Substitutions in a nanobody against a LytTR-type domain

The site posed a mixed chemical problem: leucines, a strand offering backbone hydrogen bonds, and charges of both signs all lay within reach of one nanobody. The target was an HTH LytTR-type domain-containing protein from Flavobacteriaceae, possibly a single domain of it. None of these binders was made or assayed; all structures and outcomes were computed.

Target sequence: MTISGKNKSETLKIFESDFVFAKAQQNYVDVYYKTEIGIEQKTFRNTLSNIMKQLPKAWQVHRSYLVNLDYLTSLEGNARKRFMRISETEETIPISQVYYEALHKRLSN

Starting nanobody: QVQLQESGGGLVQAGGSLRLSCTTSGLIDGILQVSWFRQAPGEEREFVGAINLVRGTTDYADSVKGRFTISRDNAKNTFYLQMNSLKTEDTAVYYCAAAHSVNVRGVEEFDYWGQGTQVTVSS

Modelled complex:
């Protein structure tokens, strides 16, 4: 699959299974993906919503975060403050209550 | 608080089959893996198999692979361990356990445990 920013020279071509997570920062989205040498990151000038449309495996868990649930390793915290850990990185990803309800429903079915 | 209860244990002849059930009660909030463990007298509790609730995949200890199958009843939050071609060395107390993590096999990784059900395989 191909991921693009607003600038057509900003492109990334990866397999769907190589997508790990994405993080929005202001007008940019950092996309994290697997390679043979580990986890790499590419920054795109775009919105999280537009990036999500290009990522078939993306699951939104926070206004600023998309994750590939195939990499989910743990859910932690409590009803007031939840986060997840994913494989391939030590970064913890916050889960807002709005997105947790959909995630919980998926895991219960 | 998640509560787990095993059932279906008993006495069976070698070569026979049993199906164990693990019934969950209370809210299963954030559970990602359900696993079966067993403990023979004088031995440590050992991993038998697991079901990943995110991906739906299963994993088994080498000693039971091909003979044991884990499945889930989506309607009732019940998990099954189907044990076929039973051997006398399968005699143990069987536990179900639940974790907030996936791809874990260590006893210390599991926060919730059932009381256990005895399986006795006679020759």
């Amino acid at each position: 699959m191909t991921i693009s920013g607003k600038n057509k020279s900003e492109t990334l071509k990866i397999f769907e299974s190589d997508f790990v997570f994405a993080k929005a920062q202001q007008n940019y989205v950092d996309v994290y993906y697997k390679t043979e040498i580990g986890i790499e990151q590419k920054t795109f000038r775009n919105t999280l919503s537009n990036i999500m449309k290009q990522l078939p495996k993306a699951w939104q868990v926070h206004r600023s975060y998309l994750v590939n649930l195939d990499y989910l390793t743990s859910l932690e915290g409590n009803a007031r403050k939840r986060f997840m850990r994913i494989s391939e990185t030590e970064e913890t990803i916050p889960i807002s209550q709005v997105y947790y309800e959909a995630l919980h429903k998926r895991l219960s079915n | 608080q998640v509560q787990l209860q095993e059932s279906g244990g008993g006495l069976v002849q070698a070569g026979g089959s049993l199906r164990l059930s693990c019934t969950t009660s209370g809210l299963i909030d954030g559970i990602l893996q359900v696993s079966w463990f067993r403990q023979a007298p004088g031995e440590e509790r050992e991993f038998v198999g697991a079901i990943n609730l995110v991906r739906g995949t299963t994993d088994y200890a080498d000693s039971v692979k091909g003979r044991f199958t884990i499945s889930r009843d989506n309607a009732k939050n019940t998990f099954y361990l189907q044990m076929n071609s039973l051997k006398t060395e399968d005699t143990a107390v069987y536990y179900c356990a639940a974790a907030h993590s996936v791809n874990v096999r260590g006893v210390e990784e599991f926060d919730y445990w059932g009381q256990g059900t005895q399986v006795t395989v006679s020759s």

Numbering runs sequentially along each chain, not by an antibody scheme. Every substitution was in the binder, and each step was compared with the incumbent, the best design up to that point.

Step 1. L27M+S101T changed Leu27 in CDR1, which had no steady contact, and Ser101 in CDR3, which grazed target Thr73 and Ser74. Predicted affinity was essentially unchanged, and the starting design stayed. Met27 brushed target His104 and Thr101 rested against target Ser74, apparently adding little.

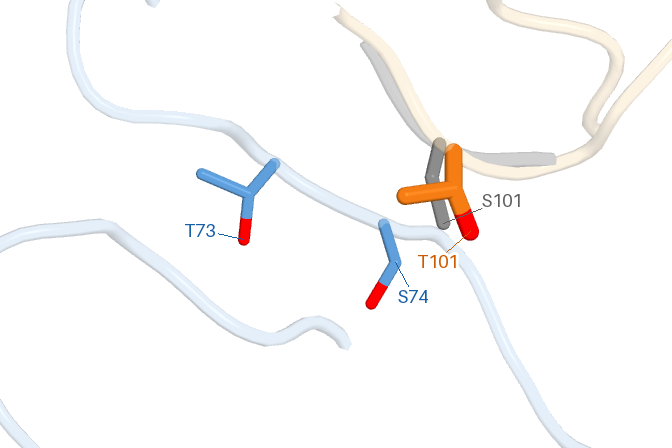
S101T near target Thr73 and Ser74, with the old side chain gray, the new one orange and target residues blue. Throughout, dashed lines are the polar contacts of just the one model drawn; the discussion ignores those that don't recur across predictions.

Step 2. G30R+H100E replaced Gly30 in CDR1, whose backbone hydrogen-bonded to target Tyr100, and His100 in CDR3, which paired backbone to backbone with target Leu75. The variant scored far below the incumbent. No reliable binding mode emerged. Arginine may have crowded the glycine's place, or glutamate may have disturbed the backbone pairing.

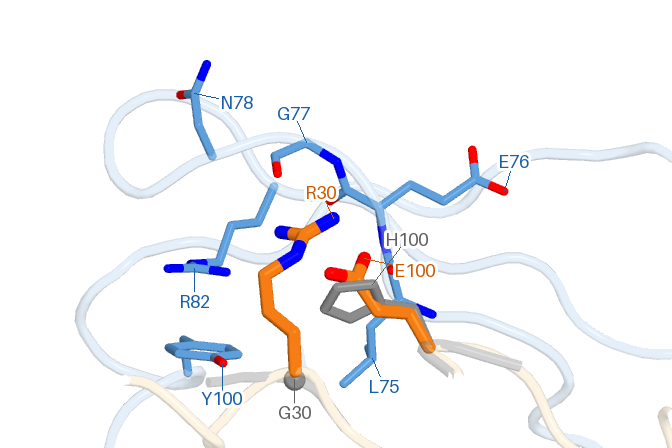
G30R+H100E with target Leu75, Arg82 and Tyr100.

Step 3. L27M+I28R altered the uninvolved Leu27 and its CDR1 neighbor Ile28, which lightly touched target His104. Predicted affinity rose, and this became the incumbent. Arg28 formed a salt bridge with target Glu101, lay against His104 and made a backbone hydrogen bond to Tyr100, while Met27 only grazed His104. Binder Asn74 gained a hydrogen bond to the target Ser108 backbone, and Asp29 lost its bond to target Tyr100. The long, cationic arginine was the likelier contributor, though it was not tested alone.

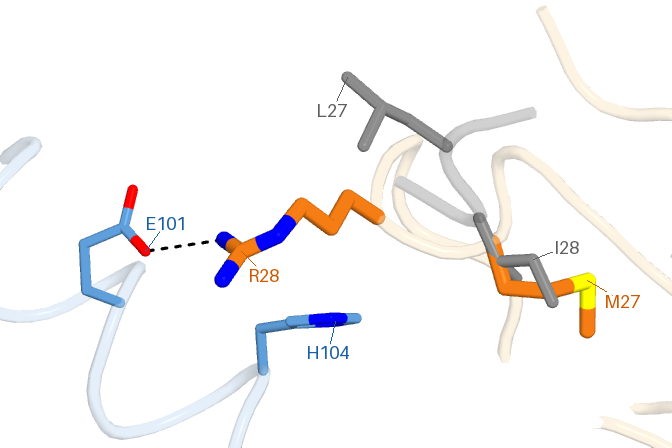
L27M+I28R beside target Glu101 and His104.

Step 4. R28G+V54I removed the Arg28 salt bridge and enlarged Val54 in CDR2, which sat among target Leu69, Leu72 and Leu107 and made a backbone hydrogen bond to target Arg106. The predicted effect was strongly negative. The binder could not be placed with confidence. Besides the lost charge pair, an extra carbon may have fitted poorly among the leucines.

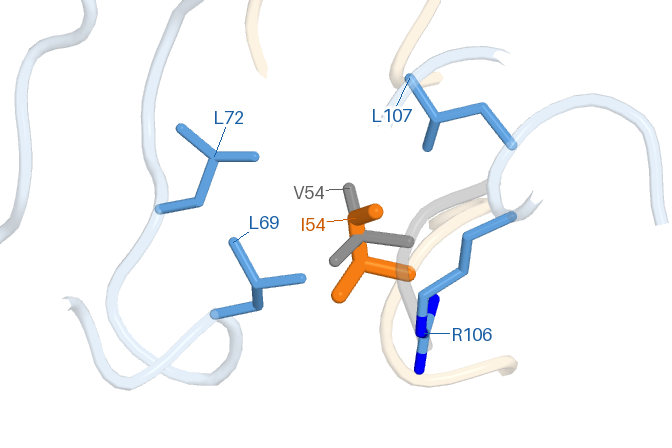
V54I among target Leu69, Leu72, Arg106 and Leu107.

Step 5. R28T+L53E exchanged Arg28, the partner of target Glu101, and Leu53 in CDR2, which skimmed target Leu107. The design ranked much lower. Its orientation was uncertain. Threonine could not form the salt bridge, and a carboxylate beside leucine would probably be costly to strip of water.

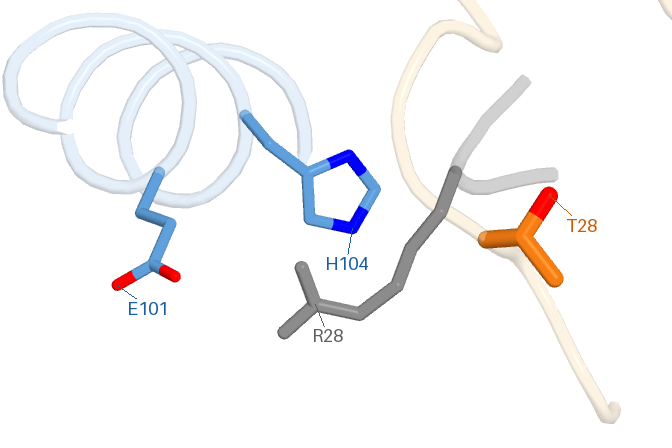
R28T near target Glu101 and His104.

Step 6. R55Y+S101N changed Arg55 in CDR2, which leaned on target Asp70, and Ser101, at the edge of target Thr73 and Ser74. The pair was predicted to destabilize the complex severely. No dependable arrangement was found. Losing a positive charge near the aspartate was one possible cause.

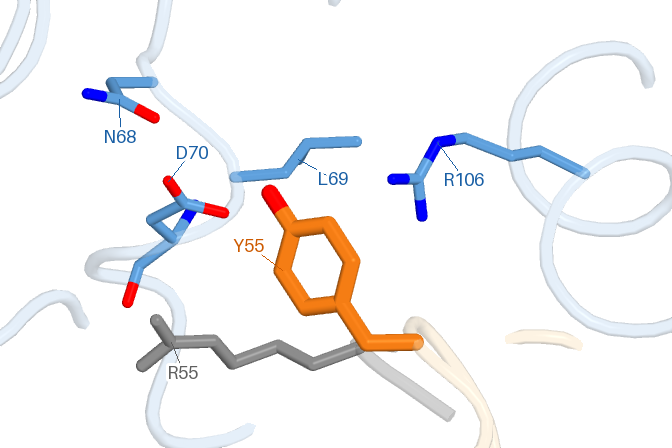
R55Y near target Leu69, Asp70 and Arg106.

Step 7. V54P+R55N altered both Val54, in the target's leucine cluster, and Arg55, beside target Asp70. Predicted affinity fell sharply. The model settled on no clear complex. Proline restricts the backbone and lacks an amide hydrogen, so it may have distorted a loop that bonded to the target through its main chain.

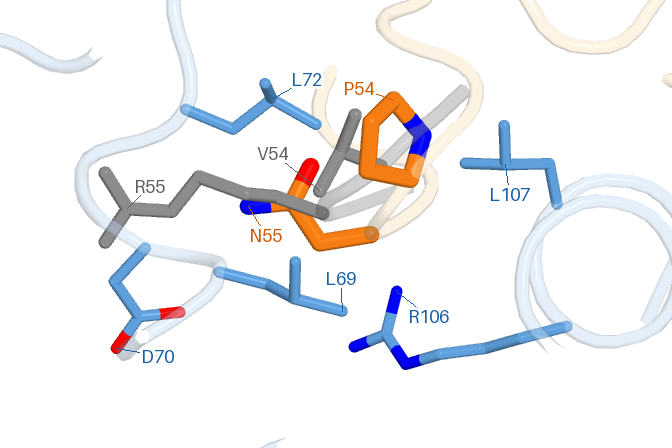
V54P+R55N with target Leu69, Asp70, Leu72, Arg106 and Leu107.

Step 8. M27L+R28T reverted Met27, which grazed target His104, and replaced Arg28, which engaged target Tyr100, Glu101 and His104. This scored well below the incumbent, by a large margin. The binding geometry was unresolved. Since the starting design had bound in the model with Leu27, suspicion fell mainly on the short, uncharged threonine.

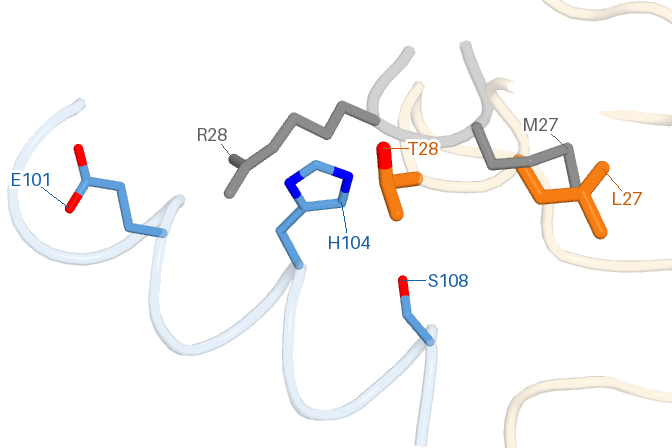
M27L+R28T near target Glu101, His104 and Ser108.

Step 9. R28S+L32V shortened the salt-bridging Arg28 and Leu32 in CDR1, which contacted target Leu72, Ser74, Leu75 and Leu107. A much lower rank followed. No trustworthy interface was modelled. The variant probably gave up both a charge pair and some hydrophobic burial.

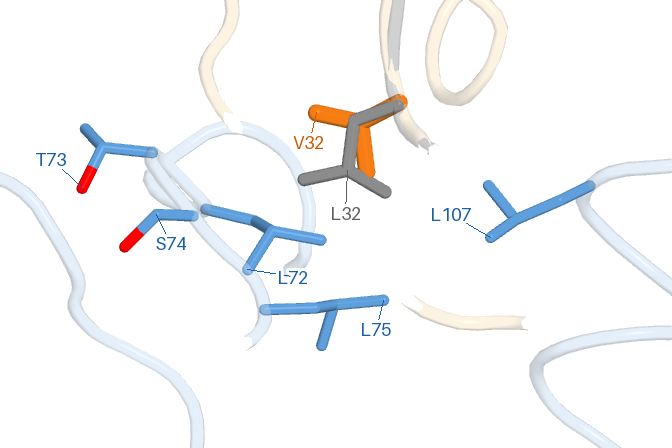
L32V with target Leu72, Ser74, Leu75 and Leu107.

Step 10. D29E+L32I lengthened Asp29 in CDR1, by then only brushing target Arg82 and Tyr100, and swapped Leu32, on the target's leucine patch, for its isomer. The substitutions were predicted to stabilize the complex, and both were carried forward. Glu29 remained peripheral. Ile32 kept target Leu72, Ser74 and Leu75 but lost Leu107, and binder His100 added a hydrogen bond to the target Leu75 backbone. A subtly better seating along the strand may have accounted for the gain.

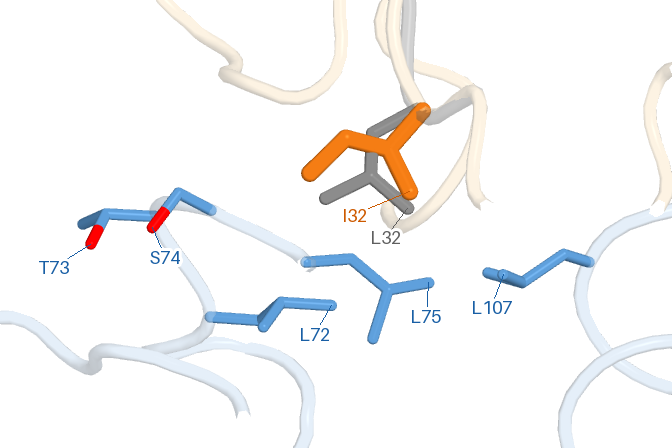
L32I with target Leu72, Ser74, Leu75 and Leu107.

Step 11. S101N+V102T changed the peripheral Ser101 and Val102 in CDR3, which lay against target Thr73 and paired with its backbone. Predicted affinity dropped steeply. The placement of the binder became unreliable. Threonine resembles valine in shape but trades a methyl for a hydroxyl, which may have weakened the packing; Asn101, also present in step 6, was equally suspect.

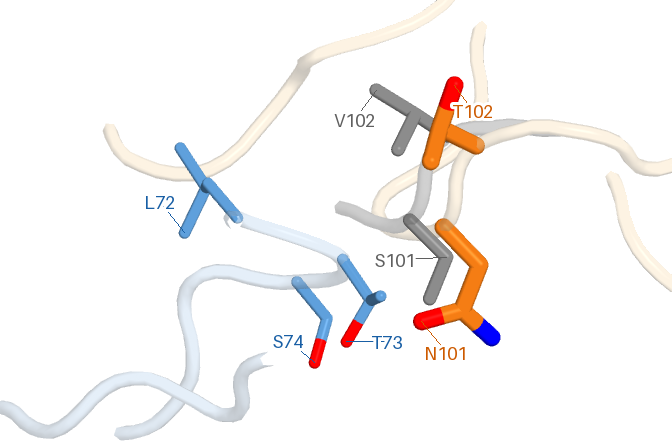
S101N+V102T beside target Leu72, Thr73 and Ser74.

Step 12. R28Y+R55F put aromatic rings in place of the arginines facing target Glu101 and Asp70. The variant ranked far lower. It yielded no convincing complex. Neither ring could plausibly stand in for a positive charge near a carboxylate.

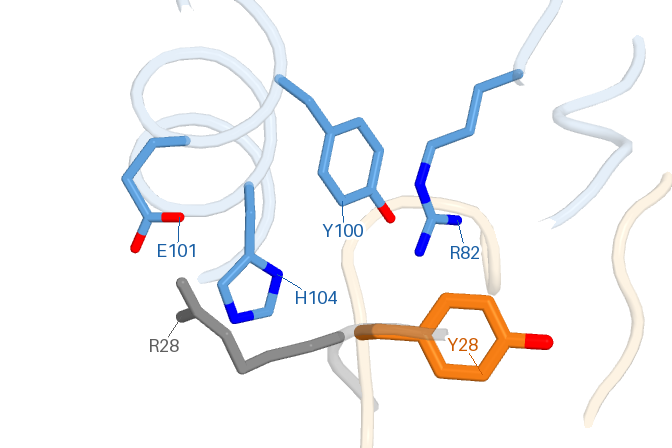
R28Y with target Arg82, Tyr100, Glu101 and His104.

Step 13. N103D+G106R changed binder Asn103 and Gly106 in CDR3, neither in steady contact with the target. The design scored above the incumbent and replaced it. The new residues made no steady target contact either, so the contacts did not explain the gain. An effect on loop conformation was possible.

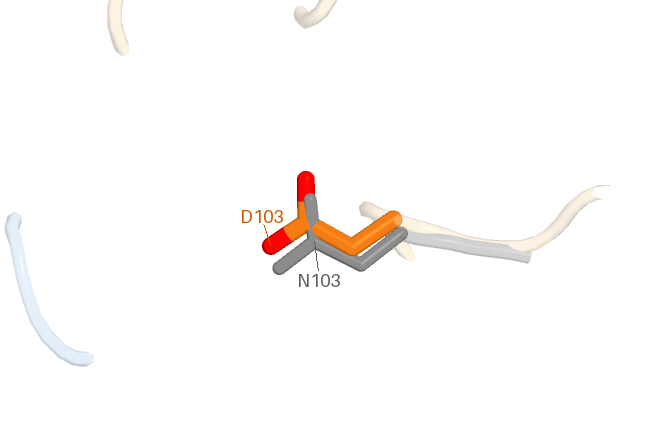
N103D, with no target residue close enough to be drawn.

Step 14. R55Y+S101T replaced Arg55, now just grazing target Asp70, and Ser101, still skirting target Thr73 and Ser74. The predicted effect was large and negative. No well-defined binding mode remained. Thr101 had been tolerated in step 1, which pointed tentatively to Tyr55 and suggested that the arginine mattered more than its light contact implied.

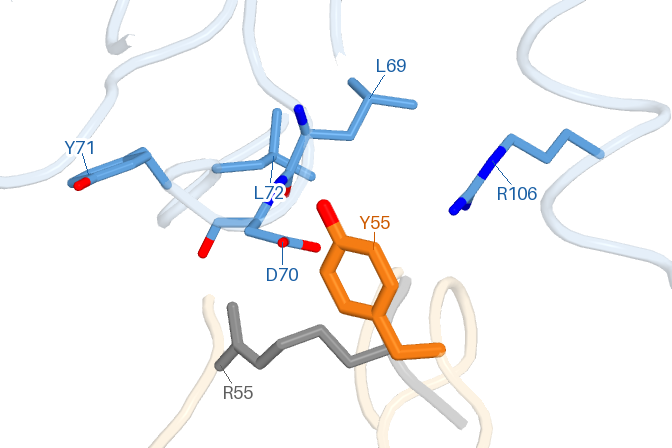
R55Y near target Leu69, Asp70, Leu72 and Arg106.

Step 15. E29Y+G30A changed Glu29, loosely near target Arg82 and Tyr100, and Gly30, backbone-bonded to that tyrosine. The result scored far below the incumbent. Tyr29 grazed target His104, and Ala30 brushed target Leu75 and Tyr100 without the hydrogen bond. Binder Arg72 gained a bond to the target Ser108 backbone, but Arg28 lost its hydrogen bond, salt bridge and packing. The added bulk seemed to have displaced CDR1.

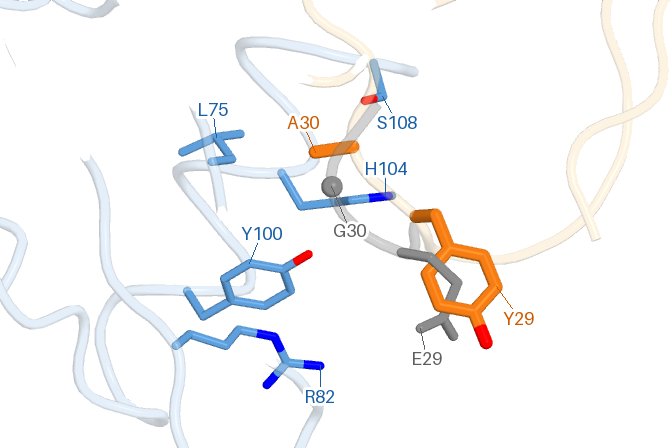
E29Y+G30A with target Leu75, Arg82, Tyr100 and His104.

Step 16. L53F+R55G enlarged Leu53, at the fringe of target Leu107, and removed the Arg55 side chain from beside target Asp70. Predicted affinity fell. Phe53 pressed against Leu107 and Gly55 made no steady contact, while Val54 lost target Leu69, Leu107 and its backbone bond to target Arg106. The ring may have gained its contact at the valine's expense, or glycine may have loosened the loop.

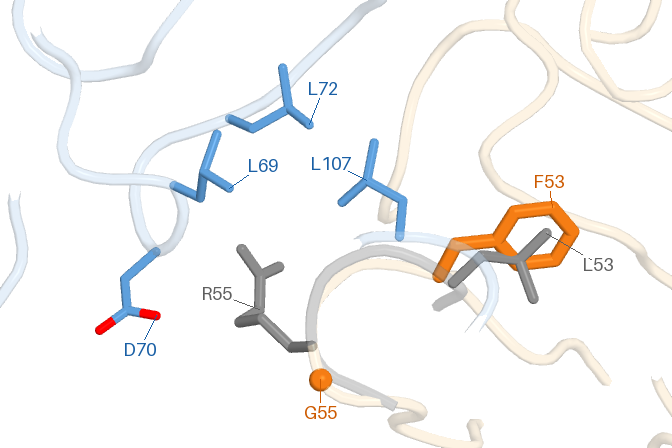
L53F+R55G with target Leu69, Asp70, Leu72 and Leu107.

Step 17. R28Y+G30P replaced Arg28 and Gly30, both backbone-bonded to target Tyr100, the former also paired with Glu101. The design ranked lower. Tyr28 made a backbone hydrogen bond to target His104, Pro30 nestled against target Leu75, Tyr100, His104 and Leu107, and Glu29 formed a salt bridge with target Arg82. However, binder Val54, Arg72 and His100 lost hydrogen bonds to target Arg106, Leu107 and Leu75, respectively. The new packing apparently did not repay the lost polar interactions.

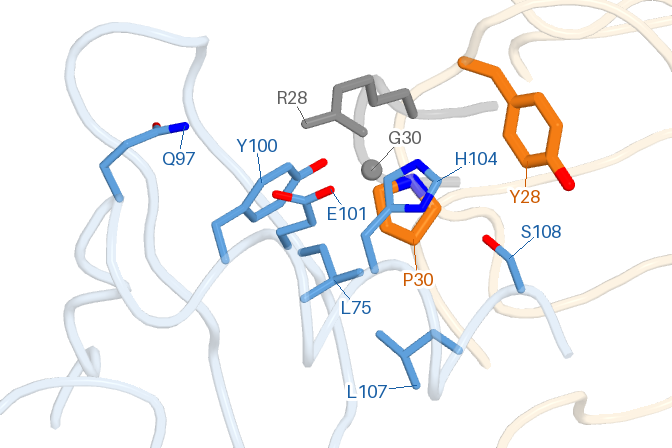
R28Y+G30P with target Leu75, Tyr100, Glu101, His104 and Leu107.

Step 18. R28G+D111N removed the Arg28 side chain from target Glu101 and His104 and neutralized Asp111 in CDR3, which had no steady contact. The change was predicted to destabilize the complex. Gly28 kept the backbone bond to target Tyr100, but the salt bridge and packing disappeared, as did the extra bond from binder His100 to target Leu75. Asn111 stayed clear of the target, so the missing arginine was the likelier cause.

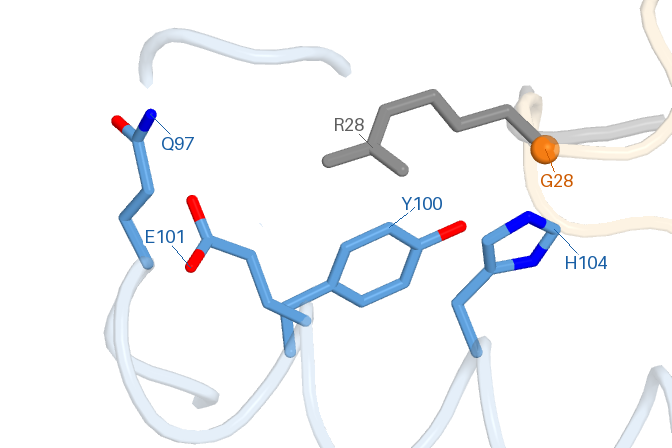
R28G near target Tyr100, Glu101 and His104.

The best design was that of step 13, carrying L27M+I28R+D29E+L32I+N103D+G106R. It ranked far higher than the start, with a moderately confident predicted interface.

Final nanobody: QVQLQESGGGLVQAGGSLRLSCTTSGMREGIIQVSWFRQAPGEEREFVGAINLVRGTTDYADSVKGRFTISRDNAKNTFYLQMNSLKTEDTAVYYCAAAHSVDVRRVEEFDYWGQGTQVTVSS

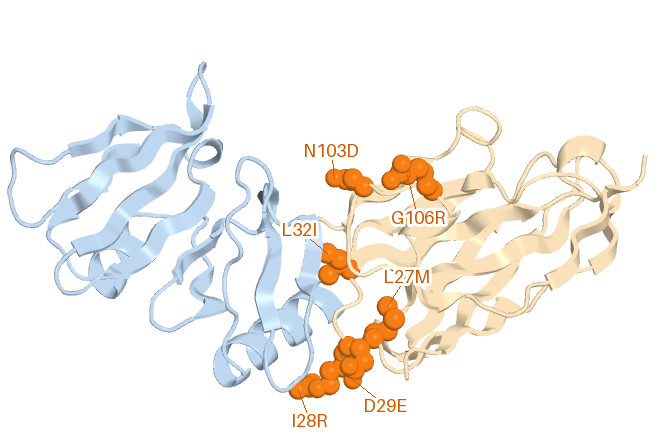
The final complex, with the target pale blue, the binder pale orange and side chains that differ from the start as orange spheres.

The predictions favored a hydrophobic center surrounded by backbone hydrogen bonds and a salt bridge. In CDR1, they favored Arg28 against target Glu101 and His104, Gly30 close to target Tyr100, and an aliphatic residue of isoleucine's size at 32 over target Leu72, Ser74 and Leu75. In CDR2, compact Val54 suited target Leu69, Leu72 and Leu107, with Arg55 retained near Asp70. In CDR3, His100 and Val102 paired with the target strand at Leu75 and Thr73, while framework Arg72 and Asn74 bonded to the backbone of target Leu107 and Ser108.

The predictions disfavored replacing Arg28 or Arg55, adding a side chain at 30, altering Val54, and putting an acid at 53 or 100 or more polar residues at 101 and 102. Because substitutions always came in pairs, these preferences remained inferences, best supported for the repeatedly varied arginines.